# Fitting an antibody to glutaredoxin 3

Binding glutaredoxin 3 from Alphaproteobacteria poses a mixed chemical problem. The site combines glycine-rich loops, whose backbone offers hydrogen bonds, with hydrophobic side chains and charges of both signs. A binder must cover this surface while compensating for the water it displaces from polar groups.

Target sequence: MQIEIFTGPGCGYCERAKALLTRRGLDFRERDMSDPAVRAEFAERLPRQKAIPQIFIDGAHIGGFEDLEIRLG

Starting antibody Fv: VH: QVQLQESGPGLVKPSETLSLTCTVSGFSVSDYSWSWIRQPPGKGLEWIGYILYDGSEAFHSPLKSRVTISVDTSKNQFSLKLSSVTAADTAVYYCAKIYEEEEGGTMGDLYIDYWGQGTLVTVSS VL: DIQMTQSPSSLSASVGDRVTITCRASENILDELAWYQQKQGKAPKLLLYAADNLADGVPSRFSGSGSGTDYTLTISSLQPEDFATYFCQHSLFGWFTFGQGTKLEIK

All structures and binding effects here are computed, and none is measured. Residues are numbered sequentially along each chain, without an antibody numbering scheme. Each variant is made from, and compared with, the working design, meaning the best so far.

## Light-chain F93→S and G94→S

What do light-chain F93→S and G94→S do to the interaction?

Result: They are predicted to loosen it greatly. In CDR-L3, F93 lies against target M33, R39, F42, K50 and I52, while G94 grazes target P9. The variant cannot be placed reliably. Serine probably leaves the ring's space unfilled, though the paired mutations share the blame.

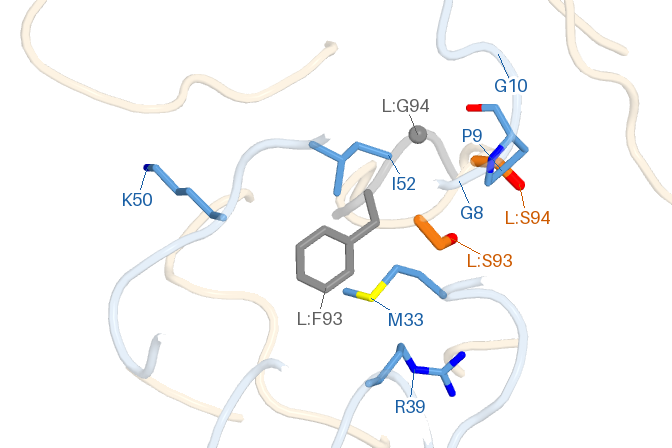
Light-chain F93→S and G94→S, overlaid on the earlier pose near target P9, M33, R39 and I52, with old side chains gray, new ones orange and target residues blue. Each close-up shows one of several predicted models, with close polar atoms joined by dashes; some don't hold up in repeat predictions, and the text doesn't count them.

## Light-chain G94→W and W95→F

What is the binding outcome of light-chain G94→W with W95→F?

Result: A predicted reduction. W95 originally covers target P9, M33 and S34, and the variant's position on the target is uncertain. Tryptophan may crowd the space beside glycine 94, but neither mutation is tested alone.

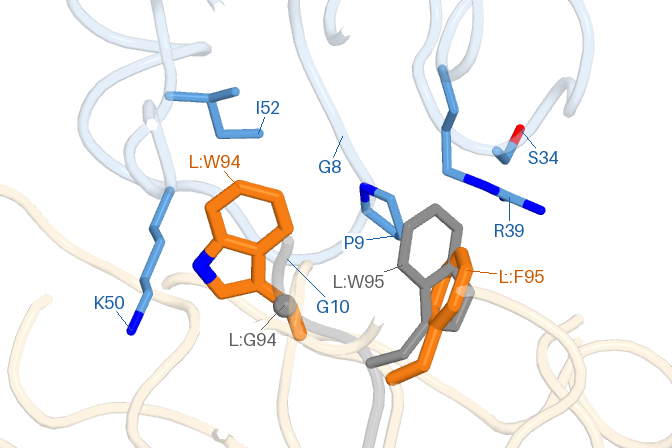
Light-chain G94→W and W95→F near target P9, S34 and R39.

## Heavy-chain S56→N and G104→A

Are heavy-chain S56→N and G104→A expected to increase affinity?

Result: No; little change is expected. In CDR-H2, S56 hydrogen-bonds to the backbone of target G10 and G12, whereas asparagine simply rests against them. In CDR-H3, alanine 104 loses glycine's backbone bond to target E66. These bonds appear dispensable, unless the new contacts offset their loss. The working design stays unchanged.

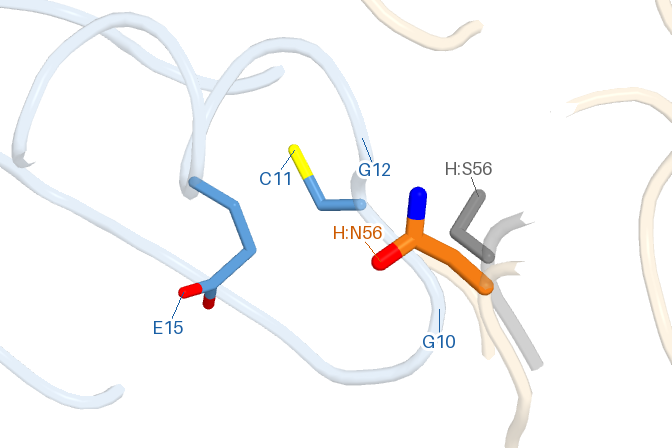
Heavy-chain S56→N beside target G10, C11 and G12.

## Light-chain E32→S

Is light-chain E32→S a gain, a loss or neutral for binding?

Result: A predicted gain. In CDR-L1, E32 lies against target K50 without forming a salt bridge. Serine only brushes that lysine, and heavy-chain D109 now contacts it. The smaller residue may make room for K50 and avoid burying an unpaired charge. E32→S enters the working design.

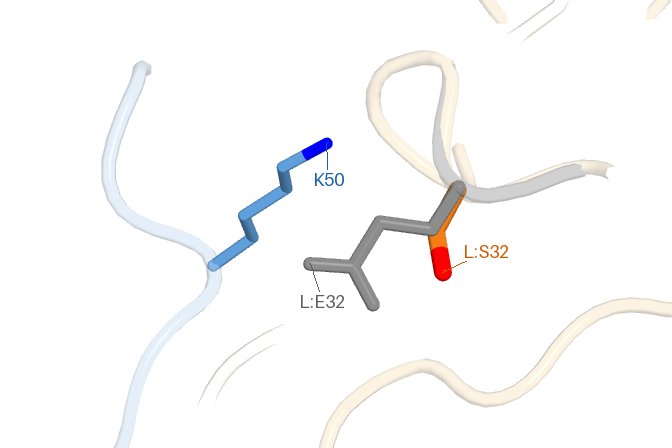
Light-chain E32→S beside target K50.

## Heavy-chain E57→P and light-chain W95→L

How do heavy-chain E57→P and light-chain W95→L affect the interaction?

Result: They are predicted to tighten it. Leucine 95 keeps target P9 and S34 and trades M33 for R39, perhaps fitting better than the broad indole. Position 57 stays at the edge of target G10, where proline could stiffen CDR-H2.

Heavy-chain S56 loses its bond to target G10, M107 its contact with G10, and D109 its contact with target K50. Both mutations carry forward, although this variant cannot divide the credit.

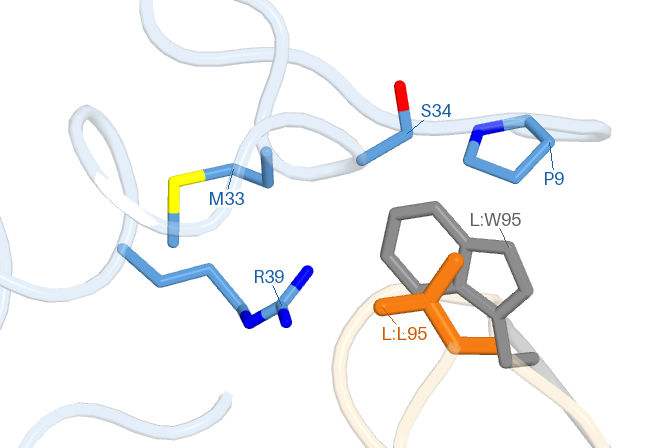
Light-chain W95→L among target P9, M33, S34 and R39.

## Heavy-chain G105→R

What does heavy-chain G105→R mean for binding?

Result: A large predicted reduction. G105 makes a backbone-to-backbone hydrogen bond with target F65. Arginine touches target Y13, F65 and E66 but loses that bond, and heavy-chain E102 leaves Y13. A long side chain probably prevents the close approach that glycine allows.

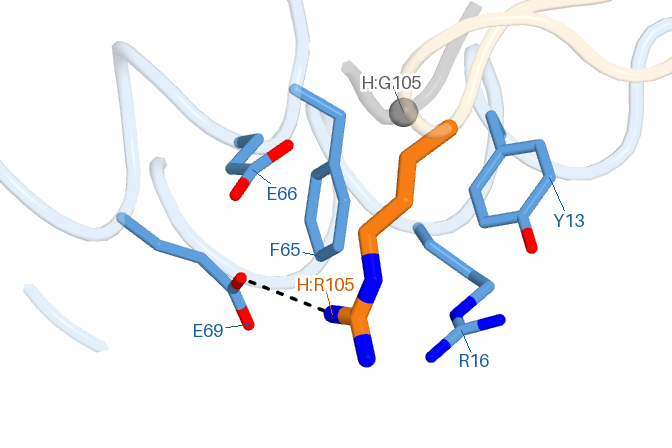
Heavy-chain G105→R near target Y13, F65 and E66.

## Heavy-chain I98→V

Should heavy-chain I98→V raise affinity?

Result: Yes, an increase is expected. Neither residue steadily touches the target, so contacts do not explain it. Removing one methylene at the base of CDR-H3 might help the loop settle. The working design adopts V98.

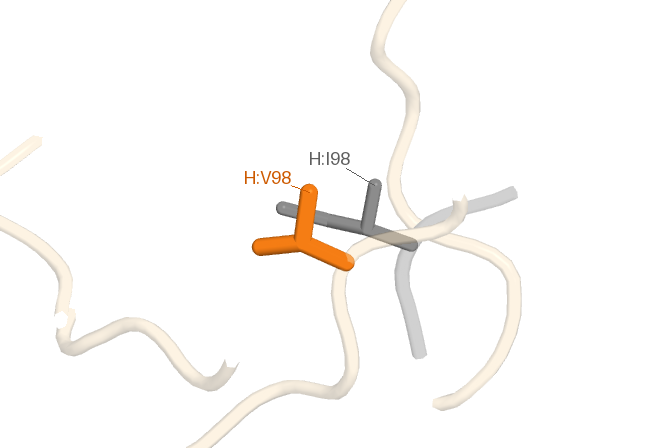
Heavy-chain I98→V, with no target residue close enough to draw.

## Heavy-chain G104→H and G105→K

Do heavy-chain G104→H and G105→K count as gain, loss or neutral?

Result: A large predicted loss. G104 skims target G64 through D67, while histidine brushes only E66. Lysine 105 meets target Y13, F65 and E66 and forms a salt bridge with E69, and light-chain S32 gains a hydrogen bond to target K50. Yet the backbone bond to F65 disappears again. That is a plausible cause, though histidine may contribute.

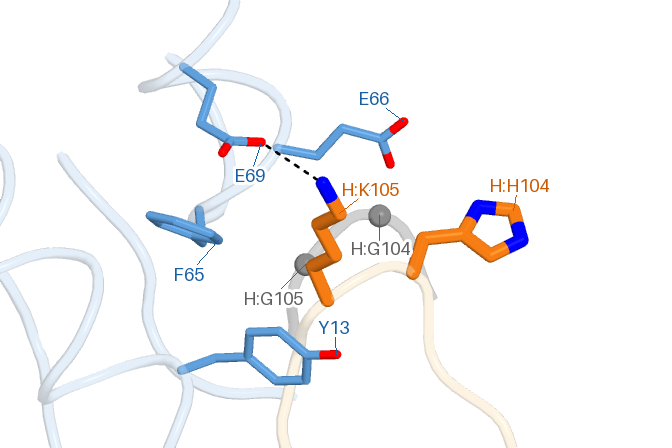
Heavy-chain G104→H and G105→K near target Y13, F65, E66 and E69.

## Light-chain L30→D and G94→L

What happens to the interaction with light-chain L30→D and G94→L?

Result: It is predicted to loosen greatly. Aspartate 30 retains leucine's packing and backbone bond with target K50. Leucine 94 reaches target C11, where glycine only grazed P9.

The heavy chain shifts too: M107 loses its packing against target C11 and I52, and L52 leaves G10. New contacts from Y53, D54 and A58 to target Y13, R16 and G10, respectively, do not compensate. Bulk at 94 may displace M107, but the aspartate's share is unknown.

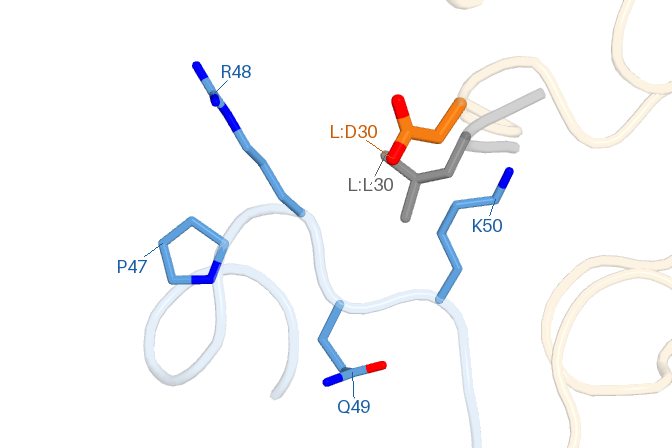
Light-chain L30→D beside target R48, Q49 and K50.

## Light-chain L30→I

What binding outcome follows light-chain L30→I?

Result: No meaningful shift is predicted. Isoleucine preserves the packing and backbone bond with target K50 and adds contact with R48. Either branched hydrocarbon seems adequate beside the lysine. L30 stays.

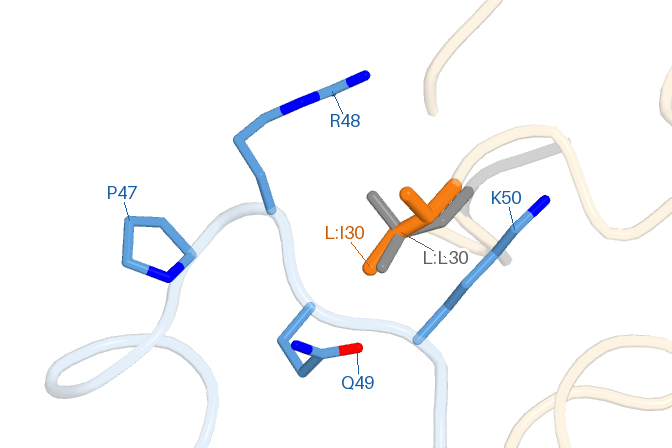
Light-chain L30→I beside target R48 and K50.

## Heavy-chain G105→M

Is heavy-chain G105→M expected to improve affinity?

Result: No; a large decrease is expected. Methionine meets target Y13, F65 and E66 but forfeits the backbone bond to F65. Heavy-chain E102 also leaves target Y13, and L52 leaves G10. Since a neutral side chain fares like arginine, size is a likelier problem than charge.

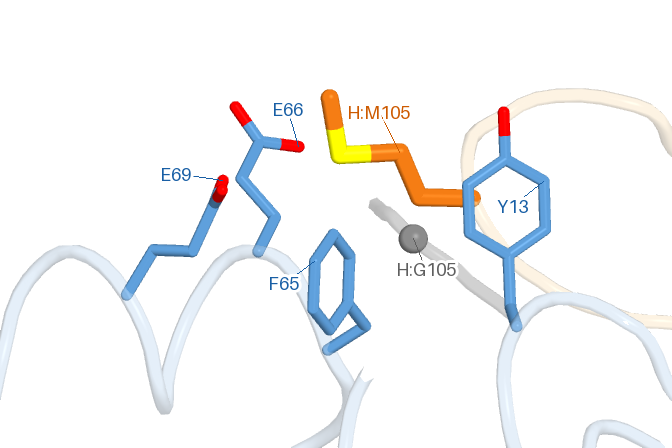
Heavy-chain G105→M near target Y13, F65 and E66.

## Light-chain L95→W

Which label fits light-chain L95→W: gain, loss or neutral?

Result: Loss, as predicted for binding. Restoring tryptophan recovers target M33 at the expense of R39. Heavy-chain Y53 and D109 gain contacts with target Y13 and K50, but heavy-chain L52 leaves G10 and light-chain I2 leaves R39. This reversal suggests that leucine contributed to the earlier paired gain, perhaps because its smaller size lets neighbors seat better.

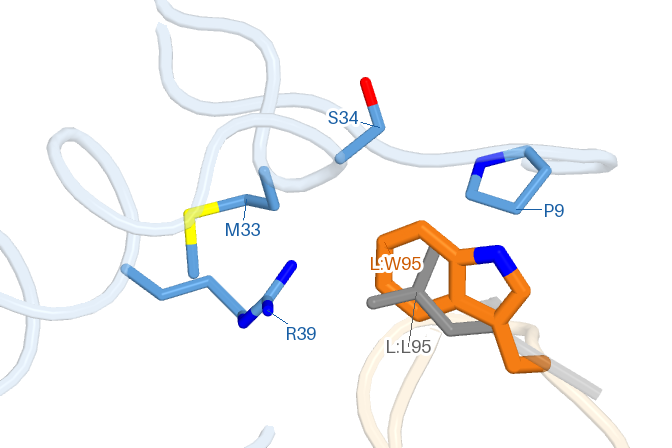
Light-chain L95→W among target P9, M33, S34 and R39.

## Light-chain L92→E

What does light-chain L92→E do to the interaction?

Result: It is predicted to loosen it greatly. Leucine lies along target K50, whereas glutamate forms a salt bridge with R39. Light-chain F93 loses target F42, light-chain I2 loses R39, and heavy-chain Y50 loses G10. The charge pair apparently cannot repay the disrupted packing.

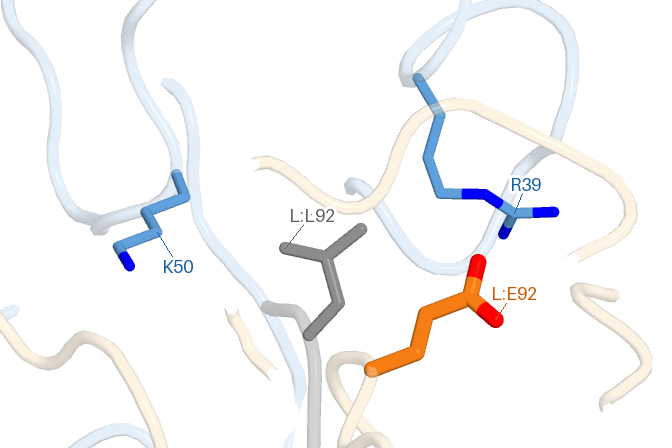
Light-chain L92→E near target R39 and K50.

## Light-chain L95→M

What is the outcome for binding of light-chain L95→M?

Result: No meaningful shift is predicted. Methionine keeps target R39 while giving up P9 and S34. A flexible hydrophobic chain appears to serve about as well as leucine, which remains in the working design.

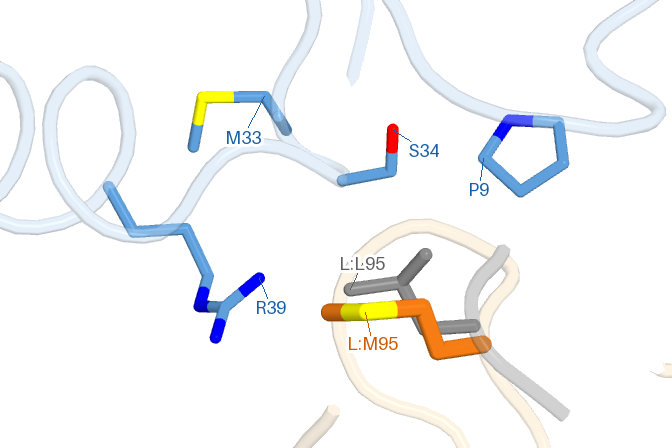
Light-chain L95→M among target P9, S34 and R39.

## Light-chain F93→E

Is higher affinity expected from light-chain F93→E?

Result: No; a large decrease is expected, and the variant has no dependable placement. Target R39 and K50 might seem inviting to an acid, but phenylalanine also contacts M33, F42 and I52. Glutamate probably cannot replace a ring in this largely nonpolar pocket. The single mutation shows how much depends on F93.

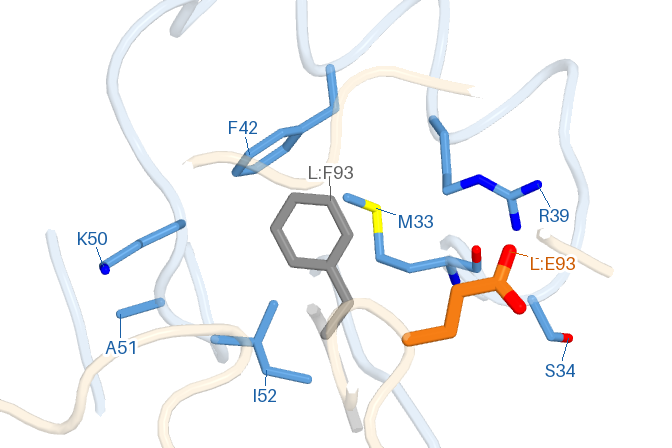
Light-chain F93→E, overlaid on the earlier pose among target M33, R39, F42, K50 and I52.

## Heavy-chain E100→A and T106→F

Are heavy-chain E100→A and T106→F together a gain, a loss or neutral?

Result: A predicted gain. Threonine 106 touches target A51 and I52. Phenylalanine keeps A51 and extends to Q54, G63 and G64, where the glycines may offer a flat bed for its ring. Position 100 has no steady target contact before or after, but an indirect contribution remains possible. Heavy-chain E102 loses its hydrogen bond to target Y13, so that bond seems expendable. Both mutations carry forward.

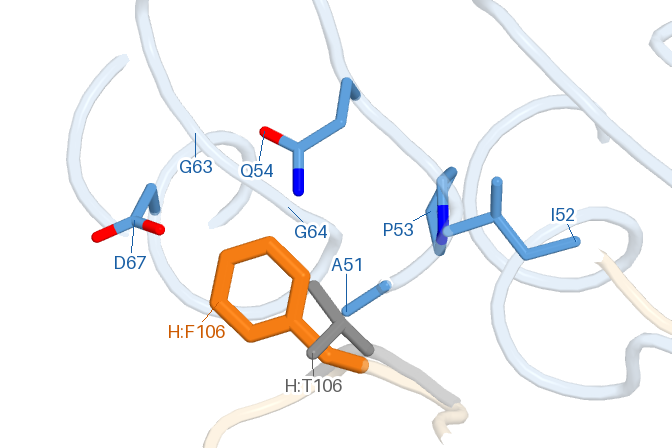
Heavy-chain T106→F near target A51, Q54, G63 and G64.

## Light-chain E27→W

How does light-chain E27→W change the interaction?

Result: The interaction is predicted to hold about steady. Glutamate's salt bridge with target R39 gives way to tryptophan packing against R39 and A43. The two kinds of contact seem roughly interchangeable here, and E27 stays.

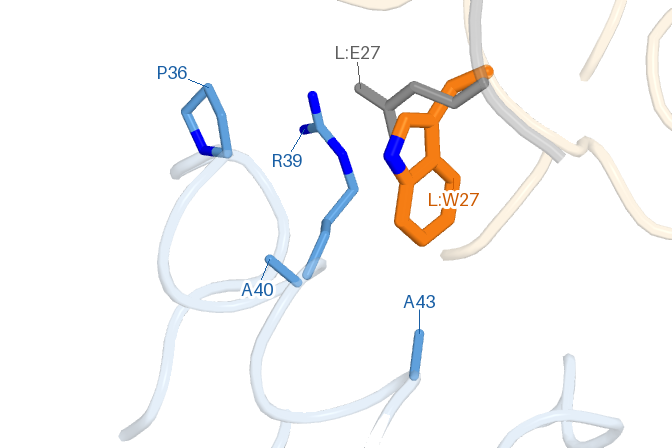
Light-chain E27→W beside target R39 and A43.

## Heavy-chain M107→L

What is the effect on binding of heavy-chain M107→L?

Result: A large predicted reduction. Methionine fits against target G10, C11 and I52. Leucine keeps C11 and the backbone bond to I52 but loses packing with G10 and I52, despite light-chain E27 gaining packing against target R39. Methionine's longer, unbranched chain probably reaches where leucine cannot.

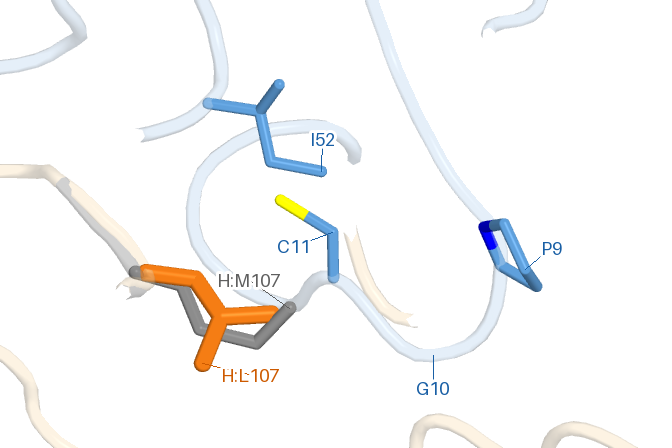
Heavy-chain M107→L among target G10, C11 and I52.

## What this target asks of a binder

The best design overall carries heavy-chain E57→P, I98→V, E100→A and T106→F with light-chain E32→S and W95→L. It is predicted to bind far better than the starting antibody, and its modelled interface is confident.

Final sequence: VH: QVQLQESGPGLVKPSETLSLTCTVSGFSVSDYSWSWIRQPPGKGLEWIGYILYDGSPAFHSPLKSRVTISVDTSKNQFSLKLSSVTAADTAVYYCAKVYAEEEGGFMGDLYIDYWGQGTLVTVSS VL: DIQMTQSPSSLSASVGDRVTITCRASENILDSLAWYQQKQGKAPKLLLYAADNLADGVPSRFSGSGSGTDYTLTISSLQPEDFATYFCQHSLFGLFTFGQGTKLEIK

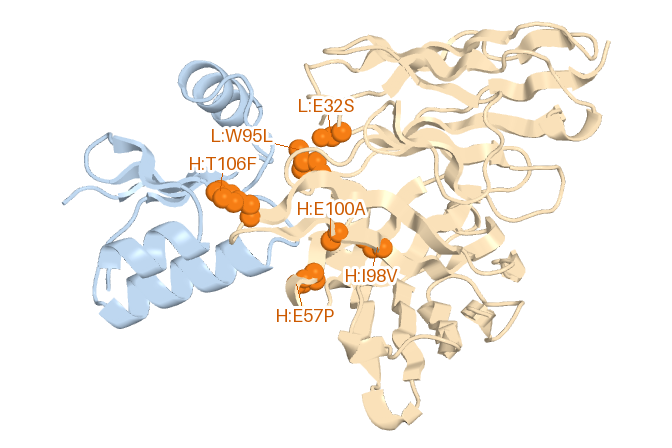
The final complex, with the target pale blue, the binder pale orange and side chains that differ from the start as orange spheres.

The predictions favor an interface carried by CDR-H3 and CDR-L3. On the heavy chain, they favor glycine at 105 for the backbone bond to target F65, and methionine at 107 against target G10, C11 and I52. Phenylalanine at 106, over target G63 and G64, is favored together with alanine at 100. Valine at 98 appears to help indirectly.

On the light chain, they favor phenylalanine at 93 in the pocket around target M33, F42 and I52, and leucine or methionine at 95. Around target K50, they favor leucine at 92, leucine or isoleucine at 30, and a small serine at 32, with heavy-chain D109 supplying the final salt bridge. Light-chain 27 accepts either glutamate or tryptophan.

The predictions argue against long side chains at heavy-chain 105, leucine at heavy-chain 107, acids at light-chain 92 or 93, and tryptophan at light-chain 95. Glycine is the cautious choice at light-chain 94, although its replacements appear only in pairs. Throughout, they favor preserving close fit over adding a salt bridge at its expense.